Nanobody substitutions on the MafI family immunity protein of Demequina activiva

The surface that the nanobody covers is mostly helical, with short loops at its edges. It mixes three kinds of ground: small residues (glycine, alanine, serine) that let a binder come close, a hydrophobic patch around a proline, and a scatter of charged side chains, both acidic and basic. The target is the MafI family immunity protein from Demequina activiva, possibly one domain of it. Everything said here about binding comes from computed structures, outcomes included; nothing has been measured.

Target sequence: MMATPDFEEIRGRVRGLLIALGPILSSDEAGEVDELLEHAELGEGLRTLAWLIVEEEKVVAPADIREIESLAVRMGIVDELPPGLSQYGVDDG

Starting nanobody sequence: QVQLVESGGGSVQAGGSLRLSCAASGSTLSFYLIGWFRQAPGKEREGVAALYTDTGRAYYADSVKGRFTVSLDNAKNTVYLQMNSLKPEDTALYYCAARDRSTRRYVSSDGWAYWGQGTQVTVSA

Structure prediction before any mutation:
Amino acid sequence: MMATPDFEEIRGRVRGLLIALGPILSSDEAGEVDELLEHAELGEGLRTLAWLIVEEEKVVAPADIREIESLAVRMGIVDELPPGLSQYGVDDG
Amino acid sequence: QVQLVESGGGSVQAGGSLRLSCAASGSTLSFYLIGWFRQAPGKEREGVAALYTDTGRAYYADSVKGRFTVSLDNAKNTVYLQMNSLKPEDTALYYCAARDRSTRRYVSSDGWAYWGQGTQVTVSA
């Protein structure tokens, strides 16, 4: 269990992603992630966001991909991220 | 095409309350995802709240959860951000943003397509 300042920082960063990625999420998808965060399932919340991007072929900013990858490193779950995630980070010019 | 105009900003002492308004014209907000964002000097713009108008569900940044509430008045085509228990850290330029939900497939992280010009909130200690 992660019960330190790292936990609250990571939760806050995942919530920031949840809001920033709102345009690519349905209300139900956002609710699923929010519920995971409320129950301290931060890794599952991040994994869910990442898999939604790839499985639904959603295009996002490269910065959001980098944030997901950075958080996955912090949480030790890089191997749970979907293959090819970075190809969905598209510069808007 | 929707145009967004924020209002209701101002100066308030810590512990106070403000209500921001985001009035929309050109289209009804009932087809939009609505967000509130803020940018403090020298910092990146950050998401504060999102409102899914189809279900009425709202989501909040950790830093404001429990203190801020977003709502929609369909008759006035206006979204509100009620800000309670304000802190100096809430000082920022506040923007509302919208995304047309009828085109939901491929969007960037800036898929918040429409933005207001912002309204300043200043919270003094």
């Amino acid at each position: 269990m992660m019960a330190t300042p790292d936990f609250e920082e990571i939760r806050g960063r995942v919530r920031g992603l949840l809001i920033a990625l709102g345009p690519i999420l349905s209300s139900d998808e956002a609710g699923e992630v929010d519920e995971l965060l409320e129950h301290a399932e931060l890794g599952e919340g991040l994994r869910t966001l990442a898999w939604l991007i790839v499985e639904e072929e959603k295009v996002v900013a490269p910065a959001d991909i980098r944030e997901i990858e950075s958080l996955a490193v912090r949480m030790g779950i890089v191997d749970e991220l979907p293959p090819g995630l970075s190809q969905y980070g598209v510069d808007d010019g | 095409q929707v145009q967004l105009v924020e209002s209701g900003g101002g100066s308030v002492q810590a512990g106070g309350s403000l209500r921001l308004s985001c009035a929309a014209s050109g289209s009804t907000l009932s087809f939009y995802l609505i967000g509130w964002f803020r940018q403090a000097p020298g910092k990146e713009r950050e998401g504060v709240a999102a409102l899914y108008t189809d279900t009425g569900r709202a989501y909040y940044a950790d830093s404001v959860k429990g203190r801020f509430t977003v709502s929609l008045d369909n008759a006035k085509n206006t979204v509100y951000l009620q800000m309670n228990s304000l802190k100096p850290e809430d000082t920022a330029l506040y923007y509302c943003a919208a995304r047309d939900r009828s085109t939901r497939r491929y969007v960037s992280s800036d898929g918040w397509a429409y933005w207001g010009q912002g309204t300043q909130v200043t919270v003094s200690a």

Nanobody residues are numbered sequentially along the chain shown, not by an antibody scheme. In the starting model, Leu33 in CDR1 lies against the target's Gly22 and Pro23. In CDR2, Tyr52 hydrogen-bonds the backbone of Gly22 and packs on Ser26, Ser27 and Ala30, while Tyr59 sits over Ala30, Gly31 and Asp34. Framework residues add charge pairs: Asp62 with the target's Arg11 and Arg15, and Lys65 with Glu38. From CDR3, Arg99 and Trp112 cover Pro23, and Arg105 and Tyr106 reach Glu57. Each mutant below is compared with the template, the best design so far.

The first mutant carries valine 107 to methionine, in CDR3. Val107 makes only light contact with the target's Ile24 and Val59. Predicted affinity is essentially unchanged, and the template stays as it is. Met107 has no lasting contact with the target, and since the valine contributes so little, there is probably not much to lose.

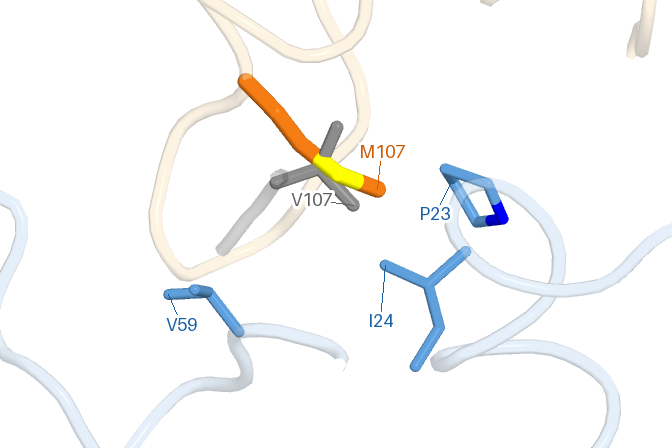
Close-up of valine 107 to methionine, with the old side chain in gray, the new one in orange and the target's Pro23, Ile24 and Val59 in blue. Here and below, any dashes link polar atoms that lie close in one sampled model; the text goes by what most predictions agree on, which may be fewer bonds.

Next comes threonine 55 to asparagine, in CDR2. Thr55 hydrogen-bonds the target's Ser27 and rests against it. The mutant is a better predicted binder and becomes the new template. Asn55 itself only grazes Ser27, but the neighbouring Asp54 now hydrogen-bonds that serine. The likely reason is that the contact passes to Asp54, whose charged side chain is a strong hydrogen-bonding partner for a hydroxyl group.

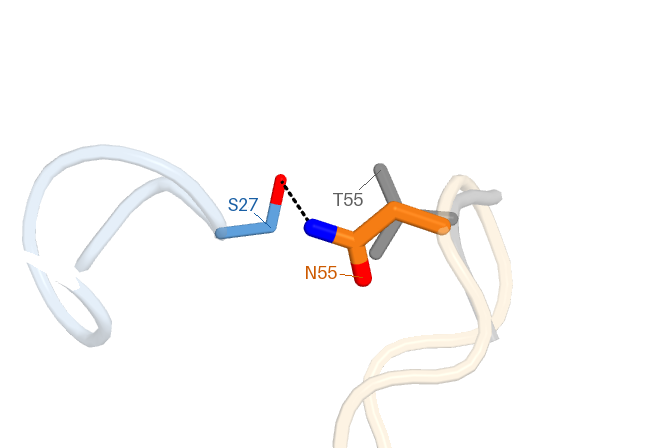
Close-up of threonine 55 to asparagine, with the target's Ser27.

Two substitutions follow together: tyrosine 32 to tryptophan in CDR1 and tyrosine 59 to histidine in CDR2. Tyr32 lightly touches the target's Pro23 and Leu25. Tyr59 packs on Leu18, Ala30, Gly31 and Asp34, and its side chain hydrogen-bonds the backbone of Gly31. The pair is predicted to impair binding, so the template is kept. Trp32 finds no steady partner, and His59 keeps only Ala30 and Asp34. Tyr52 and Arg57 gain hydrogen bonds to the backbones of Leu25 and Ser27, but Asp54 loses its bond to Ser27. Histidine is smaller and more polar than tyrosine, which may explain the reduced packing, though the pair cannot show which change matters.

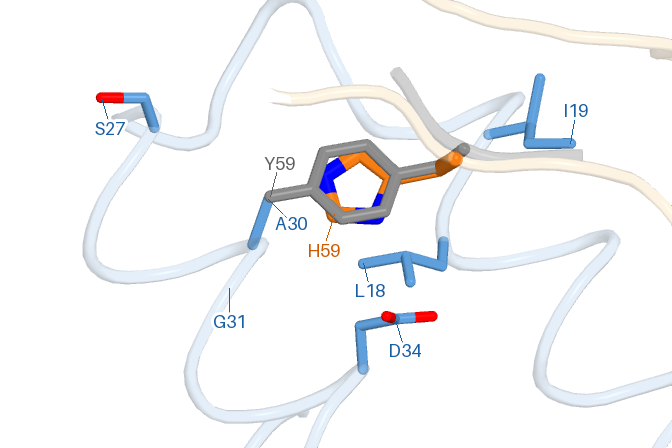
Close-up of tyrosine 59 to histidine, with the target's Leu18, Ile19, Ser27, Ala30, Gly31 and Asp34.

Another pair joins tyrosine 52 to aspartate in CDR2 with serine 108 to glutamate in CDR3. Tyr52 hydrogen-bonds the Gly22 backbone and packs on Ser26, Ser27 and Ala30; Ser108 uses its own backbone to hydrogen-bond the target's Asp92. The modelled interface deteriorates badly, and the template does not change. The prediction settles on no reliable placement, so new contacts cannot be read. Both substitutions add negative charge, and a glutamate near Asp92 would probably be repelled, but the two effects are not separated.

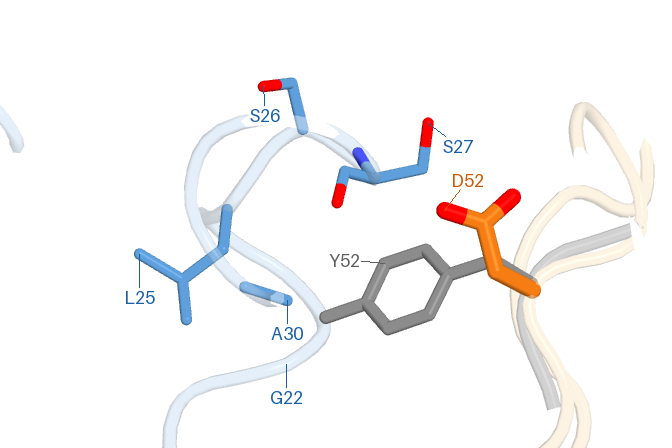
Close-up of tyrosine 52 to aspartate, with the variant laid onto the earlier design's pose and the target's Gly22, Leu25, Ser26, Ser27 and Ala30.

The following mutant combines asparagine 55 to threonine, serine 109 to arginine and tryptophan 112 to tyrosine. Asn55 grazes Ser27, Ser109 in CDR3 hydrogen-bonds Asp92 through its backbone, and Trp112, also in CDR3, packs on Pro23. Predicted affinity decreases, and the template remains in place. Thr55 recovers its hydrogen bond and packing on Ser27, while Asp54 loses its own bond there. Arg109 packs on Asp92, and Tyr112 hydrogen-bonds the Ile19 backbone and covers Ala20 and Pro23. More contacts do not bring a better ranking here. Undoing the favourable change at position 55 probably contributes, but the other two substitutions cannot be judged.

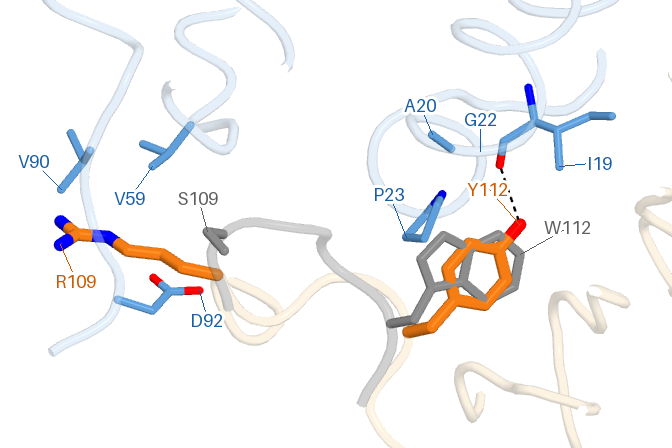
Close-up of serine 109 to arginine and tryptophan 112 to tyrosine, with the old binder laid onto the new pose and target residues including Ile19, Ala20, Pro23 and Asp92.

Serine 109 to leucine is tried by itself. In the template, the backbone of Ser109 hydrogen-bonds Asp92. The mutant ranks level with the template, which is left unchanged. Leu109 packs on Asp92 instead, and Tyr106 gives up its packing on Val59. One modest contact with Asp92 seems to replace another, which would fit the even result.

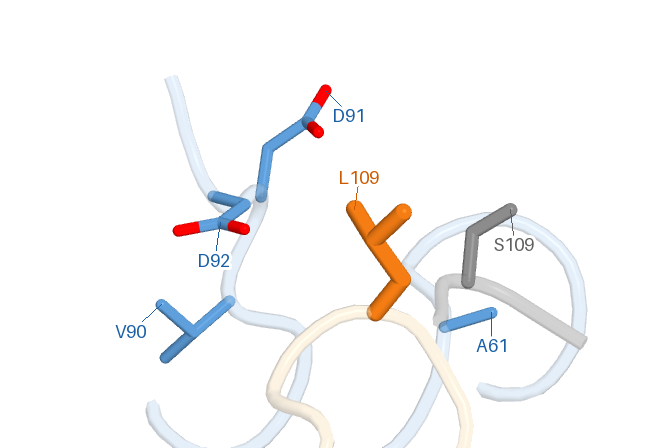
Close-up of serine 109 to leucine, with the target's Ala61, Val90, Asp91 and Asp92.

At the next position, arginine 57 to asparagine, the CDR2 arginine has no steady contact with the target. Even so, the mutant is a poorer predicted binder, and the template keeps its arginine. Asn57 hydrogen-bonds Ser27, and Asp62 gains packing on Arg11. The contacts would suggest a gain, so they do not explain the drop.

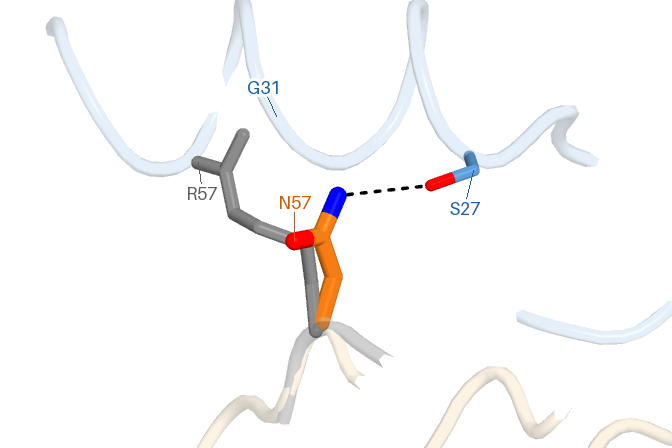
Close-up of arginine 57 to asparagine, with the target's Ser27 and Gly31.

Tyrosine 32 to tryptophan returns, now without a companion. Tyr32 makes slight contact with Pro23 and Leu25. Binding is predicted to be strongly impaired, and the template still carries tyrosine. Trp32 holds no steady contact, Asp54 loses its hydrogen bond to Ser27, and Tyr106 no longer packs on Val59. The bulky indole is perhaps poorly accommodated here. The earlier pair therefore need not owe its decline to histidine 59.

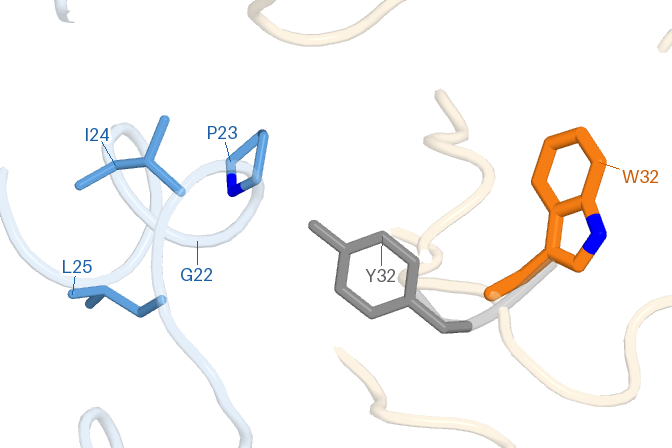
Close-up of tyrosine 32 to tryptophan, with the target's Gly22, Pro23, Ile24 and Leu25.

Tryptophan 112 to arginine tests the CDR3 residue that packs on Pro23. The modelled interface deteriorates, and the tryptophan stays in the template. Arg112 has no steady contact and the whole pose shifts: Phe37 moves onto Ala20, and Tyr106 onto Pro23 in place of Val59. A likely reason is that a charged, flexible side chain is a poor substitute for a broad aromatic one against proline.

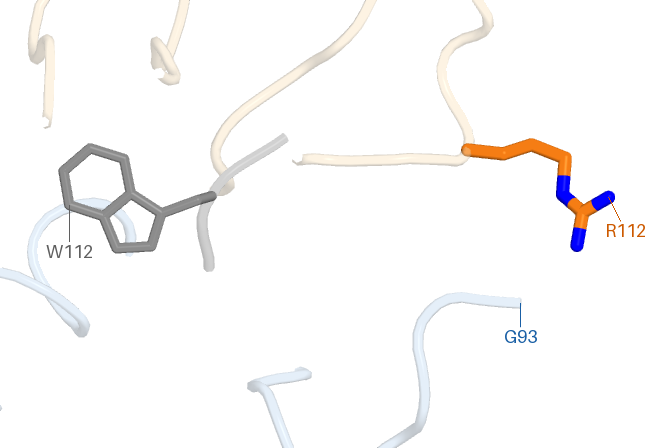
Close-up of tryptophan 112 to arginine, with the old binder laid onto the new pose and the target's Gly93.

Three CDR3 substitutions come next: arginine 105 to asparagine, tyrosine 106 to leucine and glycine 111 to alanine. Arg105 brushes Glu57, Tyr106 packs on Ile24 and Val59, and Gly111 lightly touches Pro23. Together they leave predicted affinity about where it was, and none is carried forward. Asn105 loses touch with the target and Leu106 keeps only light contact, while Ala111 packs on Pro23. Tyr52 also gains packing on Gly22, and Asp62 on Arg11. Small losses and gains may cancel out, though the individual effects remain hidden.

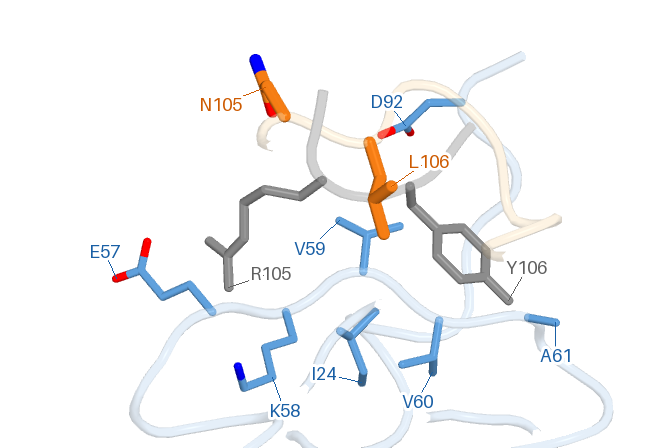
Close-up of tyrosine 106 to leucine and arginine 105 to asparagine, with target residues including Ile24, Glu57, Val59 and Asp92.

Asparagine 55 to threonine and tryptophan 112 to tyrosine reappear, this time with aspartate 110 to valine. Asn55 grazes Ser27, Trp112 packs on Pro23, and Asp110, in CDR3, lightly touches Ala20 and Pro23. The mutant is predicted to bind less well than the template, which is retained. Thr55 again bonds and packs on Ser27, Tyr112 again bonds the Ile19 backbone and packs on Ala20 and Pro23, and Phe37 reaches Ile19. Val110 packs on Val59, Val60 and Asp92. These added contacts do not account for the decline, and valine 110 cannot be blamed on its own.

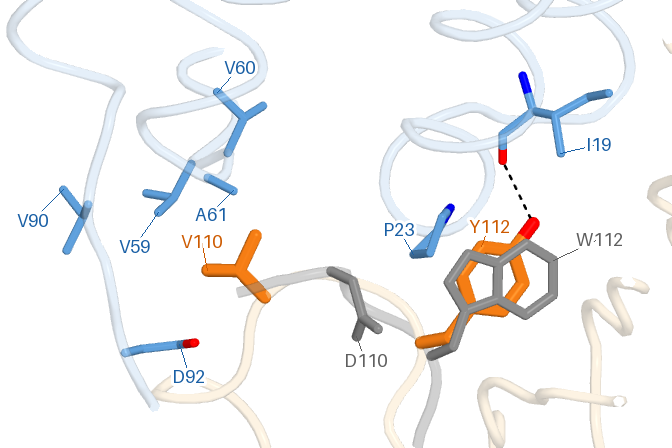
Close-up of tryptophan 112 to tyrosine and aspartate 110 to valine, with target residues including Ile19, Pro23, Val59, Val60 and Asp92.

The next combination is tyrosine 52 to leucine, asparagine 55 to valine and arginine 104 to lysine. Tyr52 has its hydrogen bond to the Gly22 backbone and its packing on Ser26, Ser27 and Ala30; Asn55 grazes Ser27; Arg104, in CDR3, has no steady contact. Predicted affinity falls sharply, and all three are dropped. With no dependable pose, there are no new contacts to compare. Leucine cannot make tyrosine's side-chain hydrogen bond, a plausible part of the loss.

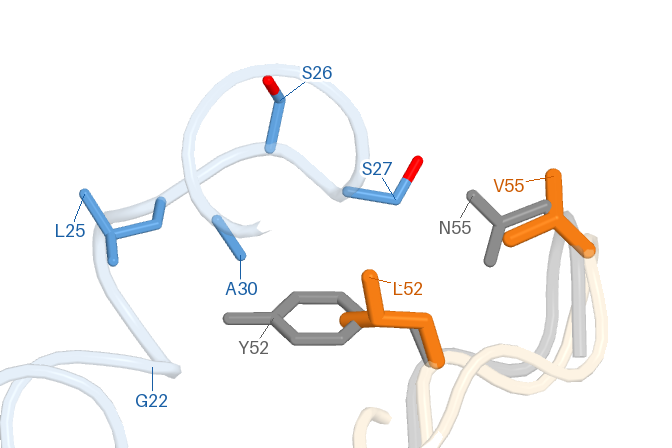
Close-up of tyrosine 52 to leucine and asparagine 55 to valine, with the variant laid onto the earlier design's pose and the target's Gly22, Leu25, Ser26, Ser27 and Ala30.

Aspartate 54 to asparagine, arginine 99 to tyrosine and glycine 111 to leucine are then combined. Asp54 hydrogen-bonds Ser27, Arg99 packs on Pro23, and Gly111 touches Pro23 lightly. This is a much poorer predicted binder, and the template passes on unaltered. Again the model offers no trustworthy placement. Leucine is far larger than glycine and may crowd the surface near Pro23, but any of the three could be responsible.

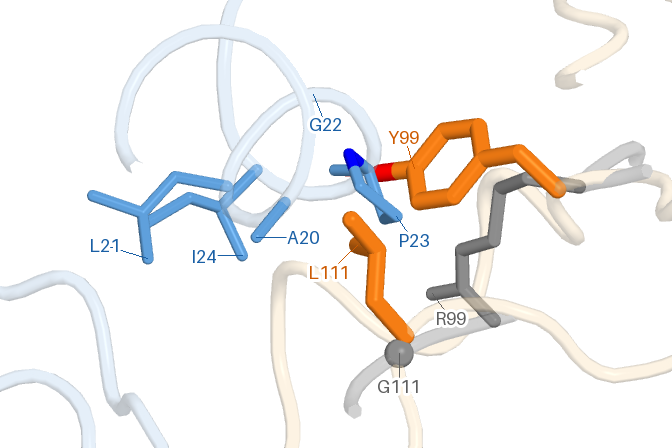
Close-up of glycine 111 to leucine and arginine 99 to tyrosine, with the variant laid onto the earlier design's pose and the target's Ala20, Leu21, Gly22, Pro23 and Ile24.

Tyrosine 52 to leucine is also tried with serine 108 to tyrosine and glycine 111 to isoleucine. Here Tyr52 holds Gly22, Ser26, Ser27 and Ala30, the Ser108 backbone hydrogen-bonds Asp92, and Gly111 brushes Pro23. Binding is predicted to be severely impaired, so nothing is adopted. The pose is too uncertain to yield contacts. The lost tyrosine at 52 and the added bulk at 108 and 111 are all possible causes.

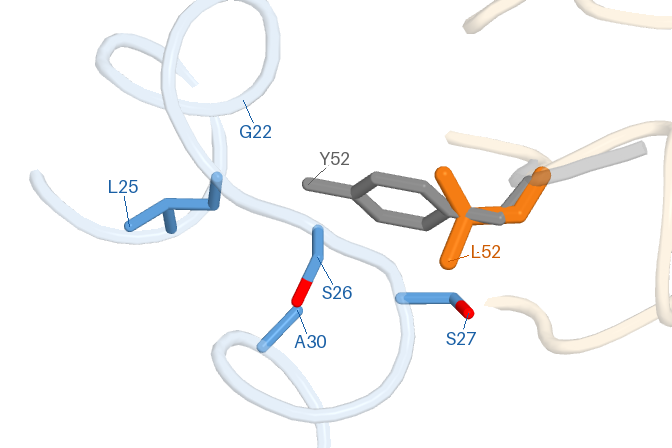
Close-up of tyrosine 52 to leucine, with the variant laid onto the earlier design's pose and the target's Gly22, Leu25, Ser26, Ser27 and Ala30.

Another CDR3 trio is arginine 99 to histidine, aspartate 110 to arginine and glycine 111 to serine. Arg99 packs on Pro23, Asp110 lightly touches Ala20 and Pro23, and Gly111 just meets Pro23. The modelled interface improves, and all three substitutions enter the template. His99 still packs on Pro23 and Ser111 still brushes it, while Arg110 now lies near Val60 and Asp92. Replacing a negative charge with a positive one near Asp92 is a likely help, though the three are not tested apart.

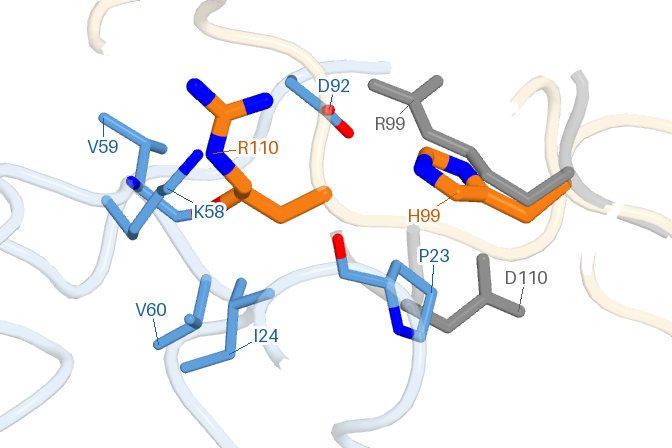
Close-up of aspartate 110 to arginine and arginine 99 to histidine, with the old binder laid onto the new pose and target residues including Pro23, Val59, Val60 and Asp92.

Positions 32 and 59 are now revisited with tyrosine 32 to lysine and tyrosine 59 to isoleucine. In this template Tyr32 has no steady contact, while Tyr59 packs on Leu18, Ala30, Gly31 and Asp34 and hydrogen-bonds the Gly31 backbone. Predicted affinity increases, and both substitutions are carried forward. Lys32 hydrogen-bonds the backbones of Pro23 and Leu25. Ile59 packs on Leu18, Ile19, Ala30 and Asp34, Arg57 packs on Gly31, and Arg110 forms a salt bridge with Asp92. Lysine's long, polar side chain probably suits exposed backbone, but the share due to each substitution is unknown.

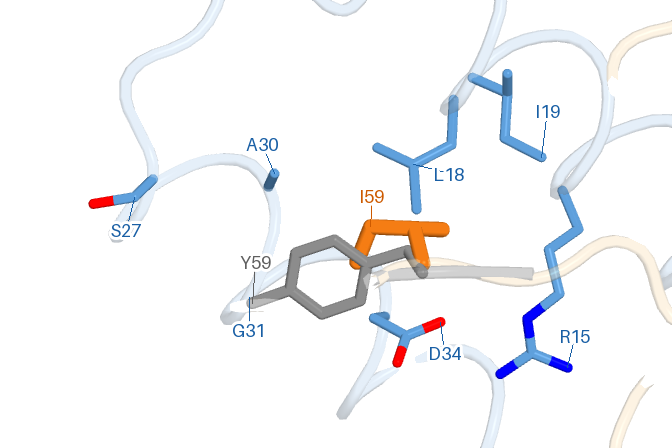
Close-up of tyrosine 59 to isoleucine, with the target's Arg15, Leu18, Ile19, Ser27, Ala30, Gly31 and Asp34.

The last mutant pairs tyrosine 52 to arginine with arginine 110 to leucine. Tyr52 bonds the Gly22 backbone and packs on Ser26, Ser27 and Ala30; Arg110 holds its salt bridge with Asp92. The pair is a far poorer predicted binder, and the template stands. Arg52 hydrogen-bonds the backbones of Gly22 and Leu25 and packs on Ser27, but Leu110 has no steady contact. Lys32 loses both backbone bonds, and Asn55 loses one to Ser27. Leucine cannot pair with Asp92's charge, a likely part of the loss, but the effect of arginine 52 is not isolated.

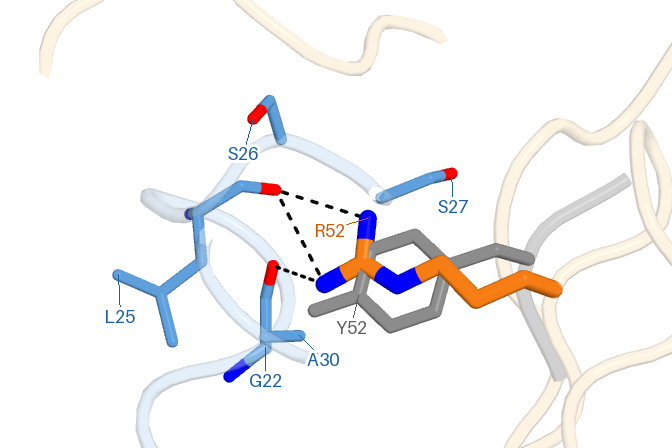
Close-up of tyrosine 52 to arginine, with the target's Gly22, Leu25, Ser26, Ser27 and Ala30.

The best design overall is the template with lysine 32, asparagine 55, isoleucine 59, histidine 99, arginine 110 and serine 111. It is a far better predicted binder than the starting nanobody, with a confidently modelled interface.

Final nanobody sequence: QVQLVESGGGSVQAGGSLRLSCAASGSTLSFKLIGWFRQAPGKEREGVAALYTDNGRAIYADSVKGRFTVSLDNAKNTVYLQMNSLKPEDTALYYCAAHDRSTRRYVSSRSWAYWGQGTQVTVSA

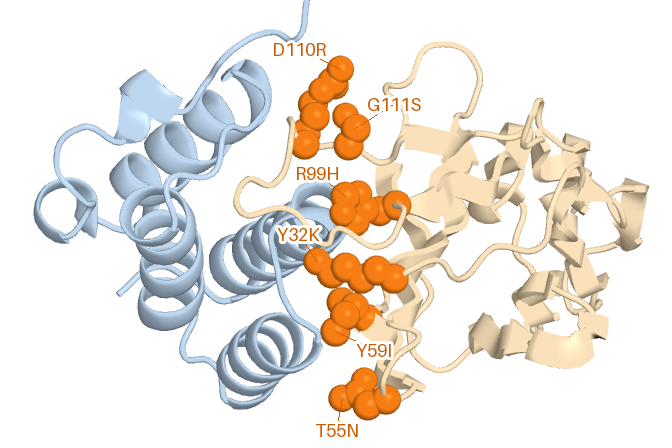
The whole final complex, with the target in pale blue, the binder in pale orange and the side chains that differ from the start as orange spheres.

What this target wants, as far as the predictions show, is a close fit over its small helical residues with charge pairs around it. Position 52 favors tyrosine, which combines a hydrogen bond to the Gly22 backbone with packing on Ser26, Ser27 and Ala30. Every mutant replacing it, with aspartate, leucine or arginine, ranks far lower, though always alongside other changes. Position 112 favors tryptophan against Pro23: arginine alone is worse, and tyrosine appears only in weaker combinations. Position 55 favors asparagine over threonine, with Asp54 bonding Ser27. Arginine is worth keeping at 57, where asparagine alone does worse.

Position 32 rejects tryptophan and appears to accept lysine, which can reach the backbones of Pro23 and Leu25. Isoleucine at 59 suits the greasy and small residues around Leu18, Ile19 and Ala30, but it is tested only with lysine 32. Near Asp92, a positive side chain at 110 looks favorable, while aspartate, valine and leucine there belong to lower-ranked designs. Histidine 99 keeps the packing on Pro23, and position 111 seems to call for a small residue: alanine and serine occur in mutants that hold level or improve, leucine and isoleucine in ones that fail badly. Asp62 and Lys65, never varied, supply salt bridges to Arg11, Arg15 and Glu38 that are sensible to preserve. Positions 107 and 109 tolerate the single changes tried and offer little leverage. The predictions advise against added negative charge near Asp92, bulk at 111 and any trade of Tyr52 for a side chain without its ring. They also caution that a longer list of contacts does not by itself mean a better predicted binder.